Designing a minibinder against a DksA/TraR zinc finger protein

The surface this binder covers is mostly helical and comes from two separate stretches of the target chain. It offers isoleucine, leucine and phenylalanine side chains, along with charged residues of both signs. It belongs to a zinc finger DksA/TraR C4-type domain-containing protein from Gammaproteobacteria.

Target sequence: MPAEAELTSAEIKELFDLLLSKREMLESQLSESRDALKPVALDQTLQGRVSRMDAIQQQGVAVSAHKHTSTTLQKVASALKRFETQEFGYCRKCEEPIGYGRLKAQPESALCLSCQSSLDNQ

Starting design, an 80-residue minibinder: SRRRRRYFKLPREEIREEFRRLAEEEGFPEEEIERGLEDAVFYVKAMGAMEAEGEDEEERRERRREFLREFLEAIRRLRR

Modelled complex:
Amino acid sequence: MPAEAELTSAEIKELFDLLLSKREMLESQLSESRDALKPVALDQTLQGRVSRMDAIQQQGVAVSAHKHTSTTLQKVASALKRFETQEFGYCRKCEEPIGYGRLKAQPESALCLSCQSSLDNQ
Amino acid sequence: SRRRRRYFKLPREEIREEFRRLAEEEGFPEEEIERGLEDAVFYVKAMGAMEAEGEDEEERRERRREFLREFLEAIRRLRR
């Protein structure tokens, strides 16, 4: 299979802007999620119990989304730091180019598809 | 293997100082300037590593200012 090409200057600019935008979006989502994680008040009436069960289910979804957003934000921040050391765009395991296509879809990726696939199958 | 480019050490503090000066001149609020200091370093060092062959120091400085202005434009787009 042909090796992925190194990123051009224009691609680096585009992906940097994409990471900044994604960081802003994720930070905003975390701020909103923190408000949604407040404890649900208990109501012992029948109507309150039914309404509370729906709220508890919704809170569980919000907690899971918050964790995913936080993890993704950490990956975005790490990707931005790699610009300083000229490591952005290269797989942290094999050091080959990750490729524009993968980075366009997930700019926070630290591994190429091959290395990510190998890690996932362990 | 990753190709290593010959690279002059770009002092982080000079990049931060230049970013601050440009951002203040363009009227950015202090909070946005502080938030952008590290990102400005990241961007300039990445773009500087792609430098054109044969540039002298003055050309490098002007190109760094251009990179910083590009970054400021990116921040402006994100304000919304």

Helix 2 of the binder makes most of the contacts, spanning both stretches to reach the target's I12, F16, L20, F83, E84 and Q86. Helix 3 lies along the target from K13 to S21. Each round makes one mutation in the template, meaning the best design so far. All structures here are computed, and effects on binding are estimated from those models rather than measured.

1. M47W, in helix 2, is predicted to be very harmful. Tryptophan rests against the target's K13 as methionine does, but the binder's Y43 loses its own contact with that lysine. The bulky indole may disturb neighbouring packing that a flexible methionine leaves intact. The starting design remains the template.

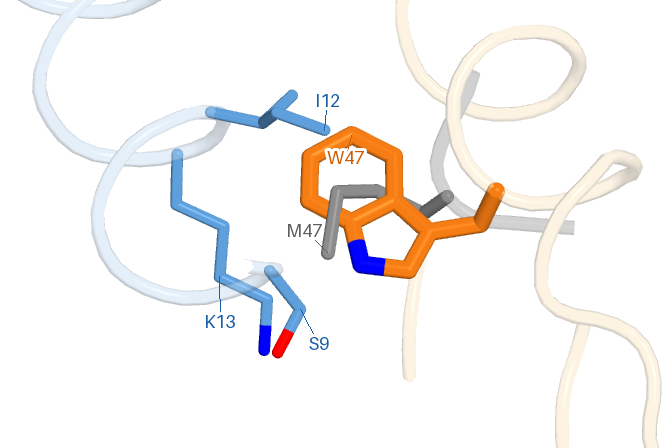
M47W near target S9, I12 and K13, with the old side chain gray, the new one orange and target residues blue. Only one of the repeated predictions is pictured each time, with dashes for its possible hydrogen bonds; the text goes by what most predictions agree on, which may be fewer bonds.

2. With A46L, also in helix 2, the design is expected to be a far weaker binder. Alanine sits against the target's F83, whereas the leucine variant cannot be placed reliably on the target. There is probably little room here for more than a methyl group, and A46 stays.

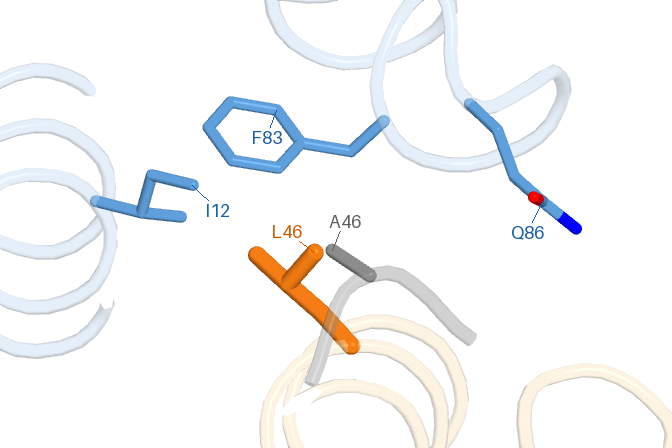
A46L beside target I12, F83 and Q86.

3. The helix 2 mutation F42A is predicted to be helpful. Phenylalanine touches the target's F16, L80, K81 and E84, and alanine keeps only E84. Elsewhere, binder M50 gains target T8 while binder M47 leaves target K13. Removing the ring may let the helix settle more comfortably despite the lost contacts. This design becomes the template.

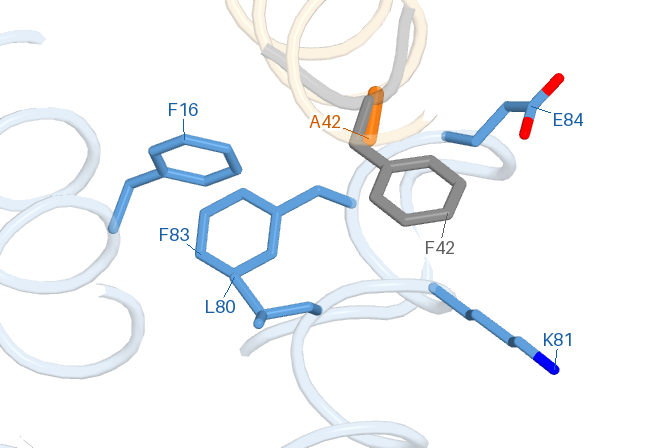
F42A among target F16, L80, K81, F83 and E84.

4. K45A, in helix 2, is predicted to be strongly harmful. Alanine retains the contact with target E84 and the backbone hydrogen bond to target Q86, but cannot form lysine's salt bridge to E84. Binder M50 also loses target T8, while binder A42 gains target F16. The missing charge pair is the likeliest cause, and K45 is kept.

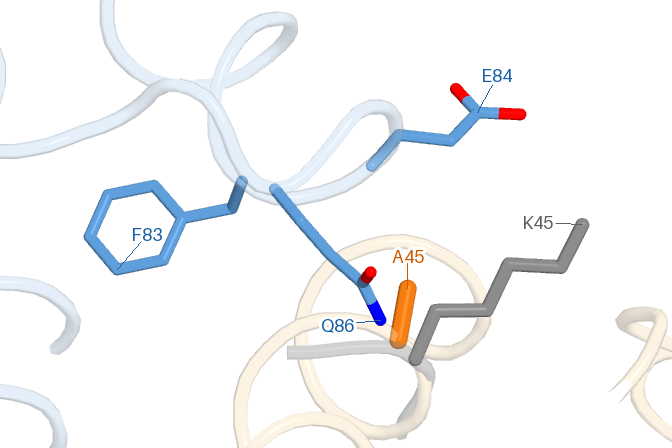
K45A with target F83, E84 and Q86.

5. This round tests M47L, which is predicted to be harmless, though without benefit. In the current template, methionine lies against target I12. Leucine touches both I12 and K13, and binder A42 picks up target F16. The position seems to accept a medium-sized aliphatic residue more readily than tryptophan. The template keeps methionine.

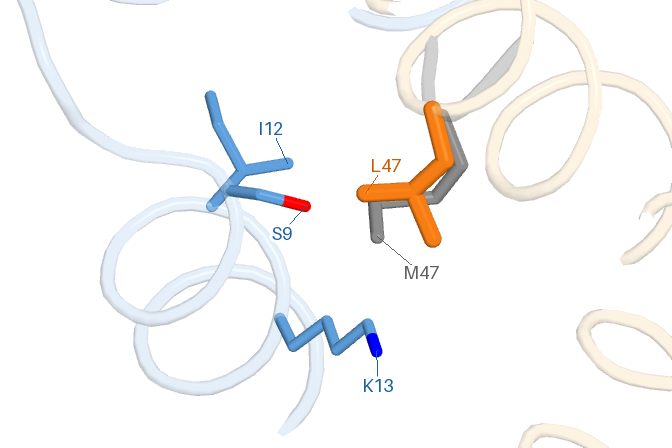
M47L near target S9, I12 and K13.

6. E70R, in helix 3, is expected to give a much weaker binder. The glutamate only grazes target K13 in the template, although the two form a salt bridge in the starting design. Arginine finds no lasting contact, and binder M50 loses target T8. A positive charge near the lysine is plausibly unfavorable, and the mutation is dropped.

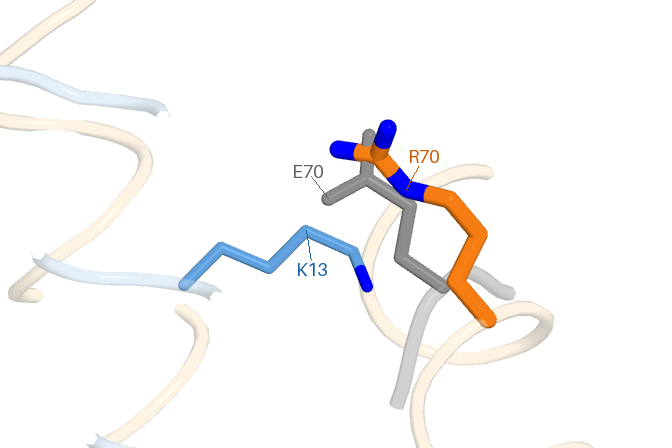
E70R and the target's K13.

7. Farther along helix 3, L78I is predicted to be neutral. Isoleucine preserves leucine's packing against target L20 and S21 and also reaches target E24, while binder R79 loses its salt bridge to E24. Either isomer appears able to cover this patch. The template is unchanged.

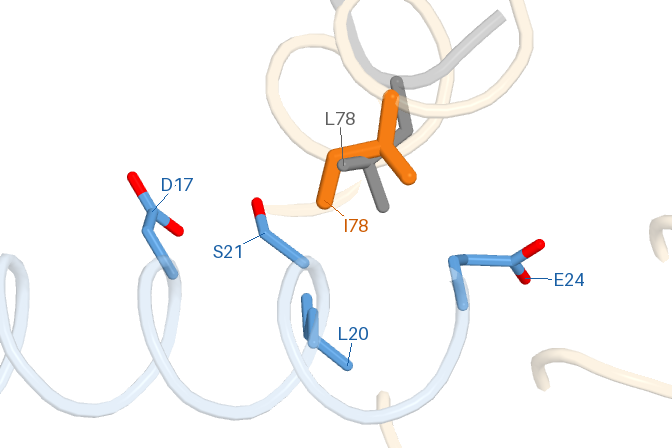
L78I alongside target D17, L20, S21 and E24.

8. A design carrying M50L, in helix 2, is expected to be neither a stronger nor a weaker binder. Methionine touches target T8, S9 and I12. Leucine keeps the latter two, and binder M47 regains target K13. The shorter hydrophobic chain seems an adequate substitute, but it is not adopted.

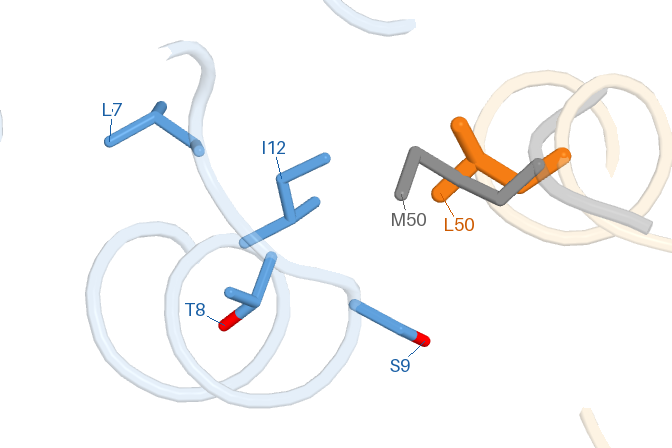
M50L near target L7, T8, S9 and I12.

9. A49Y, in helix 2, is predicted to be highly harmful. Both side chains lie against the target's loop residue Q86. Binder M47 gains target K13 and binder M50 loses target T8, but the same shifts accompany the neutral M50L, so the contacts leave the result unexplained. The ring may simply be too large here. Alanine stays.

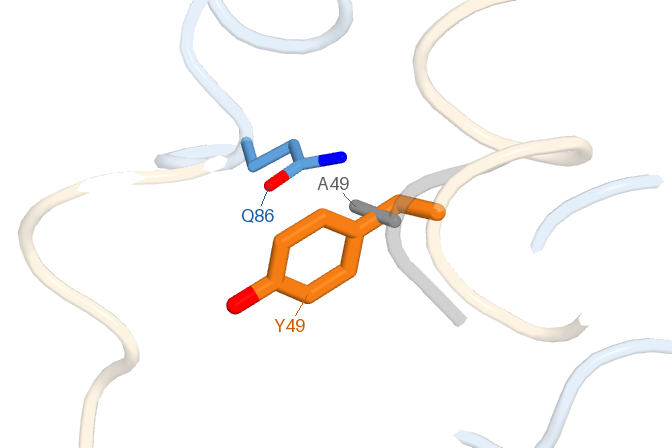
A49Y next to the target's Q86.

10. In helix 3, A74E is predicted to be harmless. Alanine only brushes target D17 and L20. Glutamate reaches far enough to pack against D17, but brings two negative charges together, and the binder's R77 and R79 lose their salt bridges to target D17 and E24. Added packing may offset the poorer electrostatics. The template does not change.

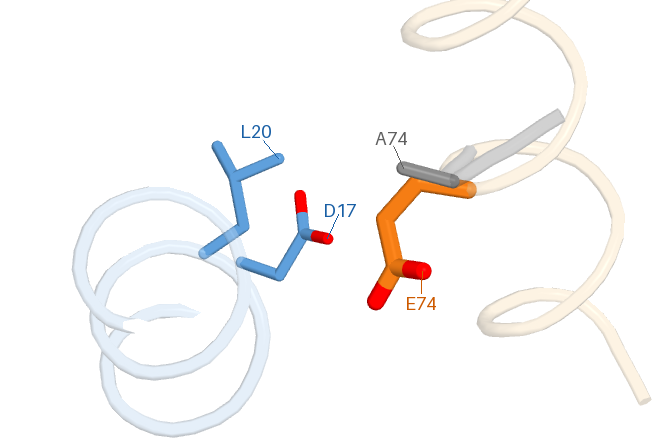
A74E with target D17 and L20.

11. The loop mutation E51F is expected to leave binding about the same. Phenylalanine turns a glancing contact with target S9 into real packing, while binder M50 loses target T8. A small polar serine probably offers an aromatic ring little to bury, and the mutation is not carried forward.

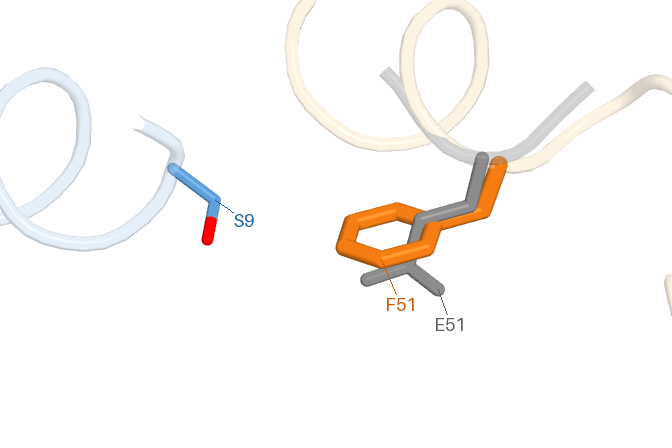
E51F beside the target's S9.

12. R77V, in helix 3, is predicted to be harmless. Arginine forms a salt bridge with target D17, whereas valine makes no persistent contact. That bridge apparently contributes little, as often happens when water competes for a charge pair. With nothing gained, the template retains R77.

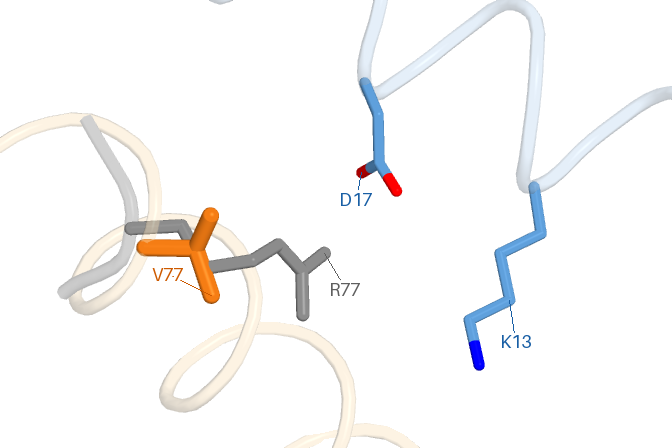
R77V near target K13 and D17.

13. With K45S, the design is expected to be a weaker binder. Serine keeps the packing against target E84 and the backbone hydrogen bond to target Q86, and adds hydrogen bonds to Q86 and the E84 backbone. The salt bridge to E84 disappears, as does the one from binder R79 to target E24. Taken with K45A, this suggests that lysine's charge and reach matter more than extra neutral hydrogen bonds. K45 stays.

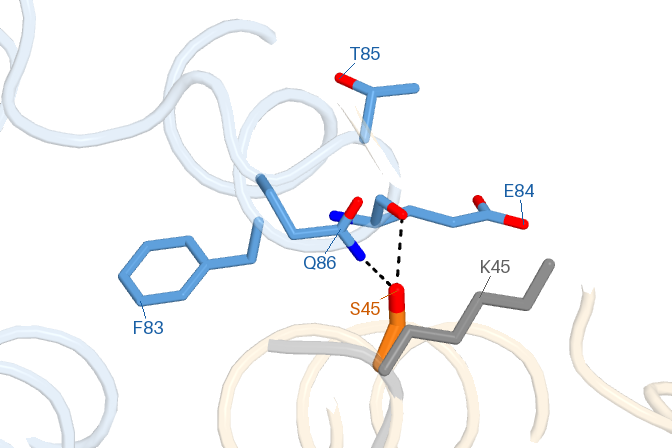
K45S with target F83, E84, T85 and Q86.

14. R12N, in helix 1, is predicted to be neutral. Arginine's packing and salt bridge with target E84 give way to a hydrogen bond from asparagine, and binder M50 loses target T8. A neutral polar partner may suffice here because binder K45 still supplies a positive charge near E84. The template is left as it is.

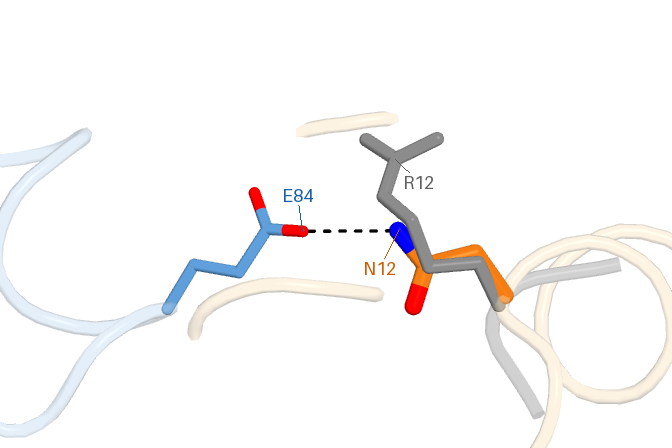
R12N and the target's E84.

15. The helix 2 mutation R35K is predicted to be harmless. Arginine pairs with target E24 and E27, while lysine holds no stable contact, and binder R79 also loses its bridge to E24. These acidic target residues appear to add little to modelled binding. R35 remains in the template.

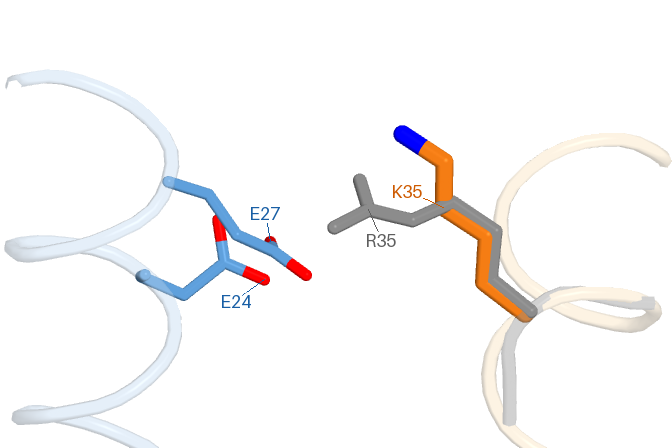
R35K near target E24 and E27.

16. D39F, one turn farther along helix 2, is expected to produce a far weaker binder. Aspartate lies against target L20 and forms a salt bridge with target R23. With phenylalanine, the prediction yields no dependable arrangement of the complex. Lost charge, added bulk or both could be responsible, and the mutation is discarded.

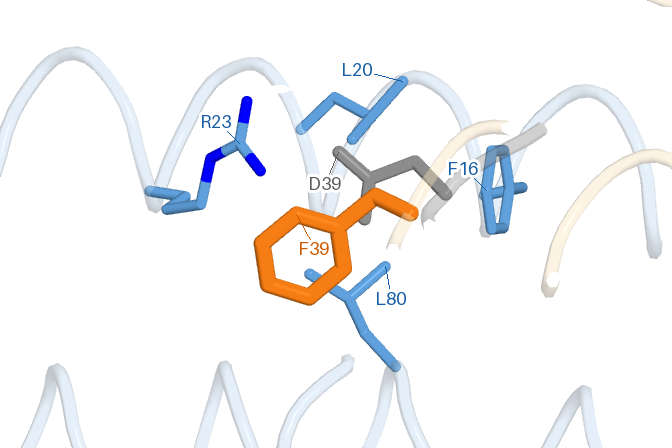
D39F among target F16, L20, R23 and L80.

17. F8T, in a loop near the binder's N-terminus, is predicted to be neutral. Neither phenylalanine nor threonine touches the target consistently, which probably explains why so different a side chain has so little effect. The template keeps F8.

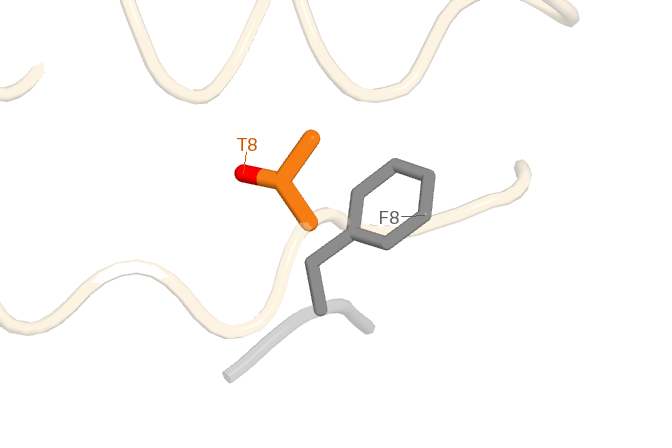
F8T, with no target residue close enough to be drawn.

18. Back in helix 3, A74S is expected to leave the binder about as strong as before. Serine replaces alanine's faint contacts with target D17 and L20 by a hydrogen bond to D17, while binder R79 loses its bridge to target E24. The new bond may do little more than replace bonds to water. Serine is not adopted.

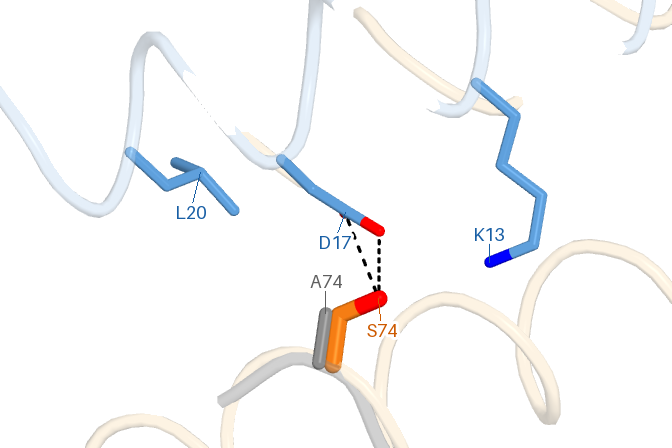
A74S near target K13, D17 and L20.

19. At the same position, A74M is predicted to be helpful. Where alanine hardly reaches the target, methionine lies across its K13, D17 and L20, and binder M47 gains target S9. A long, flexible, uncharged chain seems to fill space that serine cannot, without the repulsion that glutamate brings. This design becomes the template.

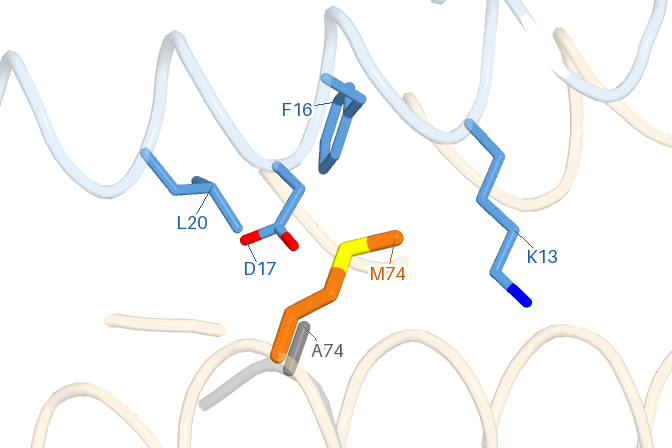
A74M among target K13, F16, D17 and L20.

The best design overall carries F42A and A74M. Its interface is predicted with confidence, and it is expected to be a much stronger binder than the starting design.

Final sequence: SRRRRRYFKLPREEIREEFRRLAEEEGFPEEEIERGLEDAVAYVKAMGAMEAEGEDEEERRERRREFLREFLEMIRRLRR

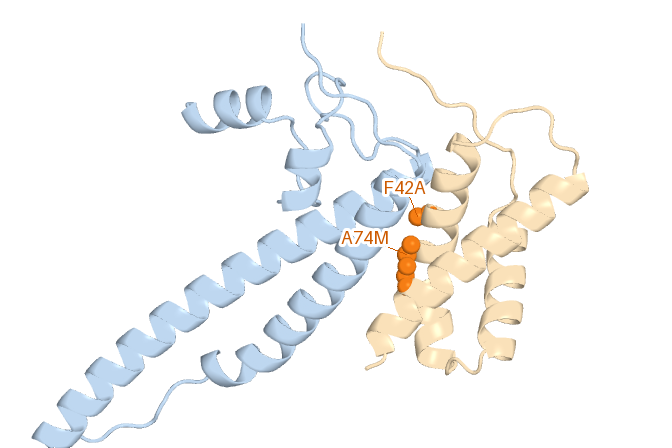
The whole final complex, with the target pale blue, the binder pale orange and the side chains changed by F42A and A74M as orange spheres.

The predictions favor a binder whose helix 2 fits closely against the target, with small side chains at positions 42, 46 and 49, facing target E84, F83 and Q86. At each, alanine does better than the larger residue compared with it. They also favor three charged binder residues opposite complementary target charges: K45 with E84, D39 with R23, and E70 near K13. By contrast, the salt bridges from binder R12, R35 and R77 can each be given up singly at little predicted cost.

Medium-sized hydrophobic side chains suit much of the remaining interface. Methionine or leucine serves at binder positions 47 and 50 against target I12, and leucine or isoleucine at 78 against target L20 and S21. Methionine is the preferred residue among those tried at 74, where it spans target K13, D17 and L20. The binder's Y43 and F71 both cover target F16, though no round tests replacements for them.

The changes to avoid, according to the predictions, are added bulk at binder positions 42, 46 and 49, tryptophan at 47, a short neutral residue at 45, phenylalanine in place of the acid at 39, and charge reversal at 70.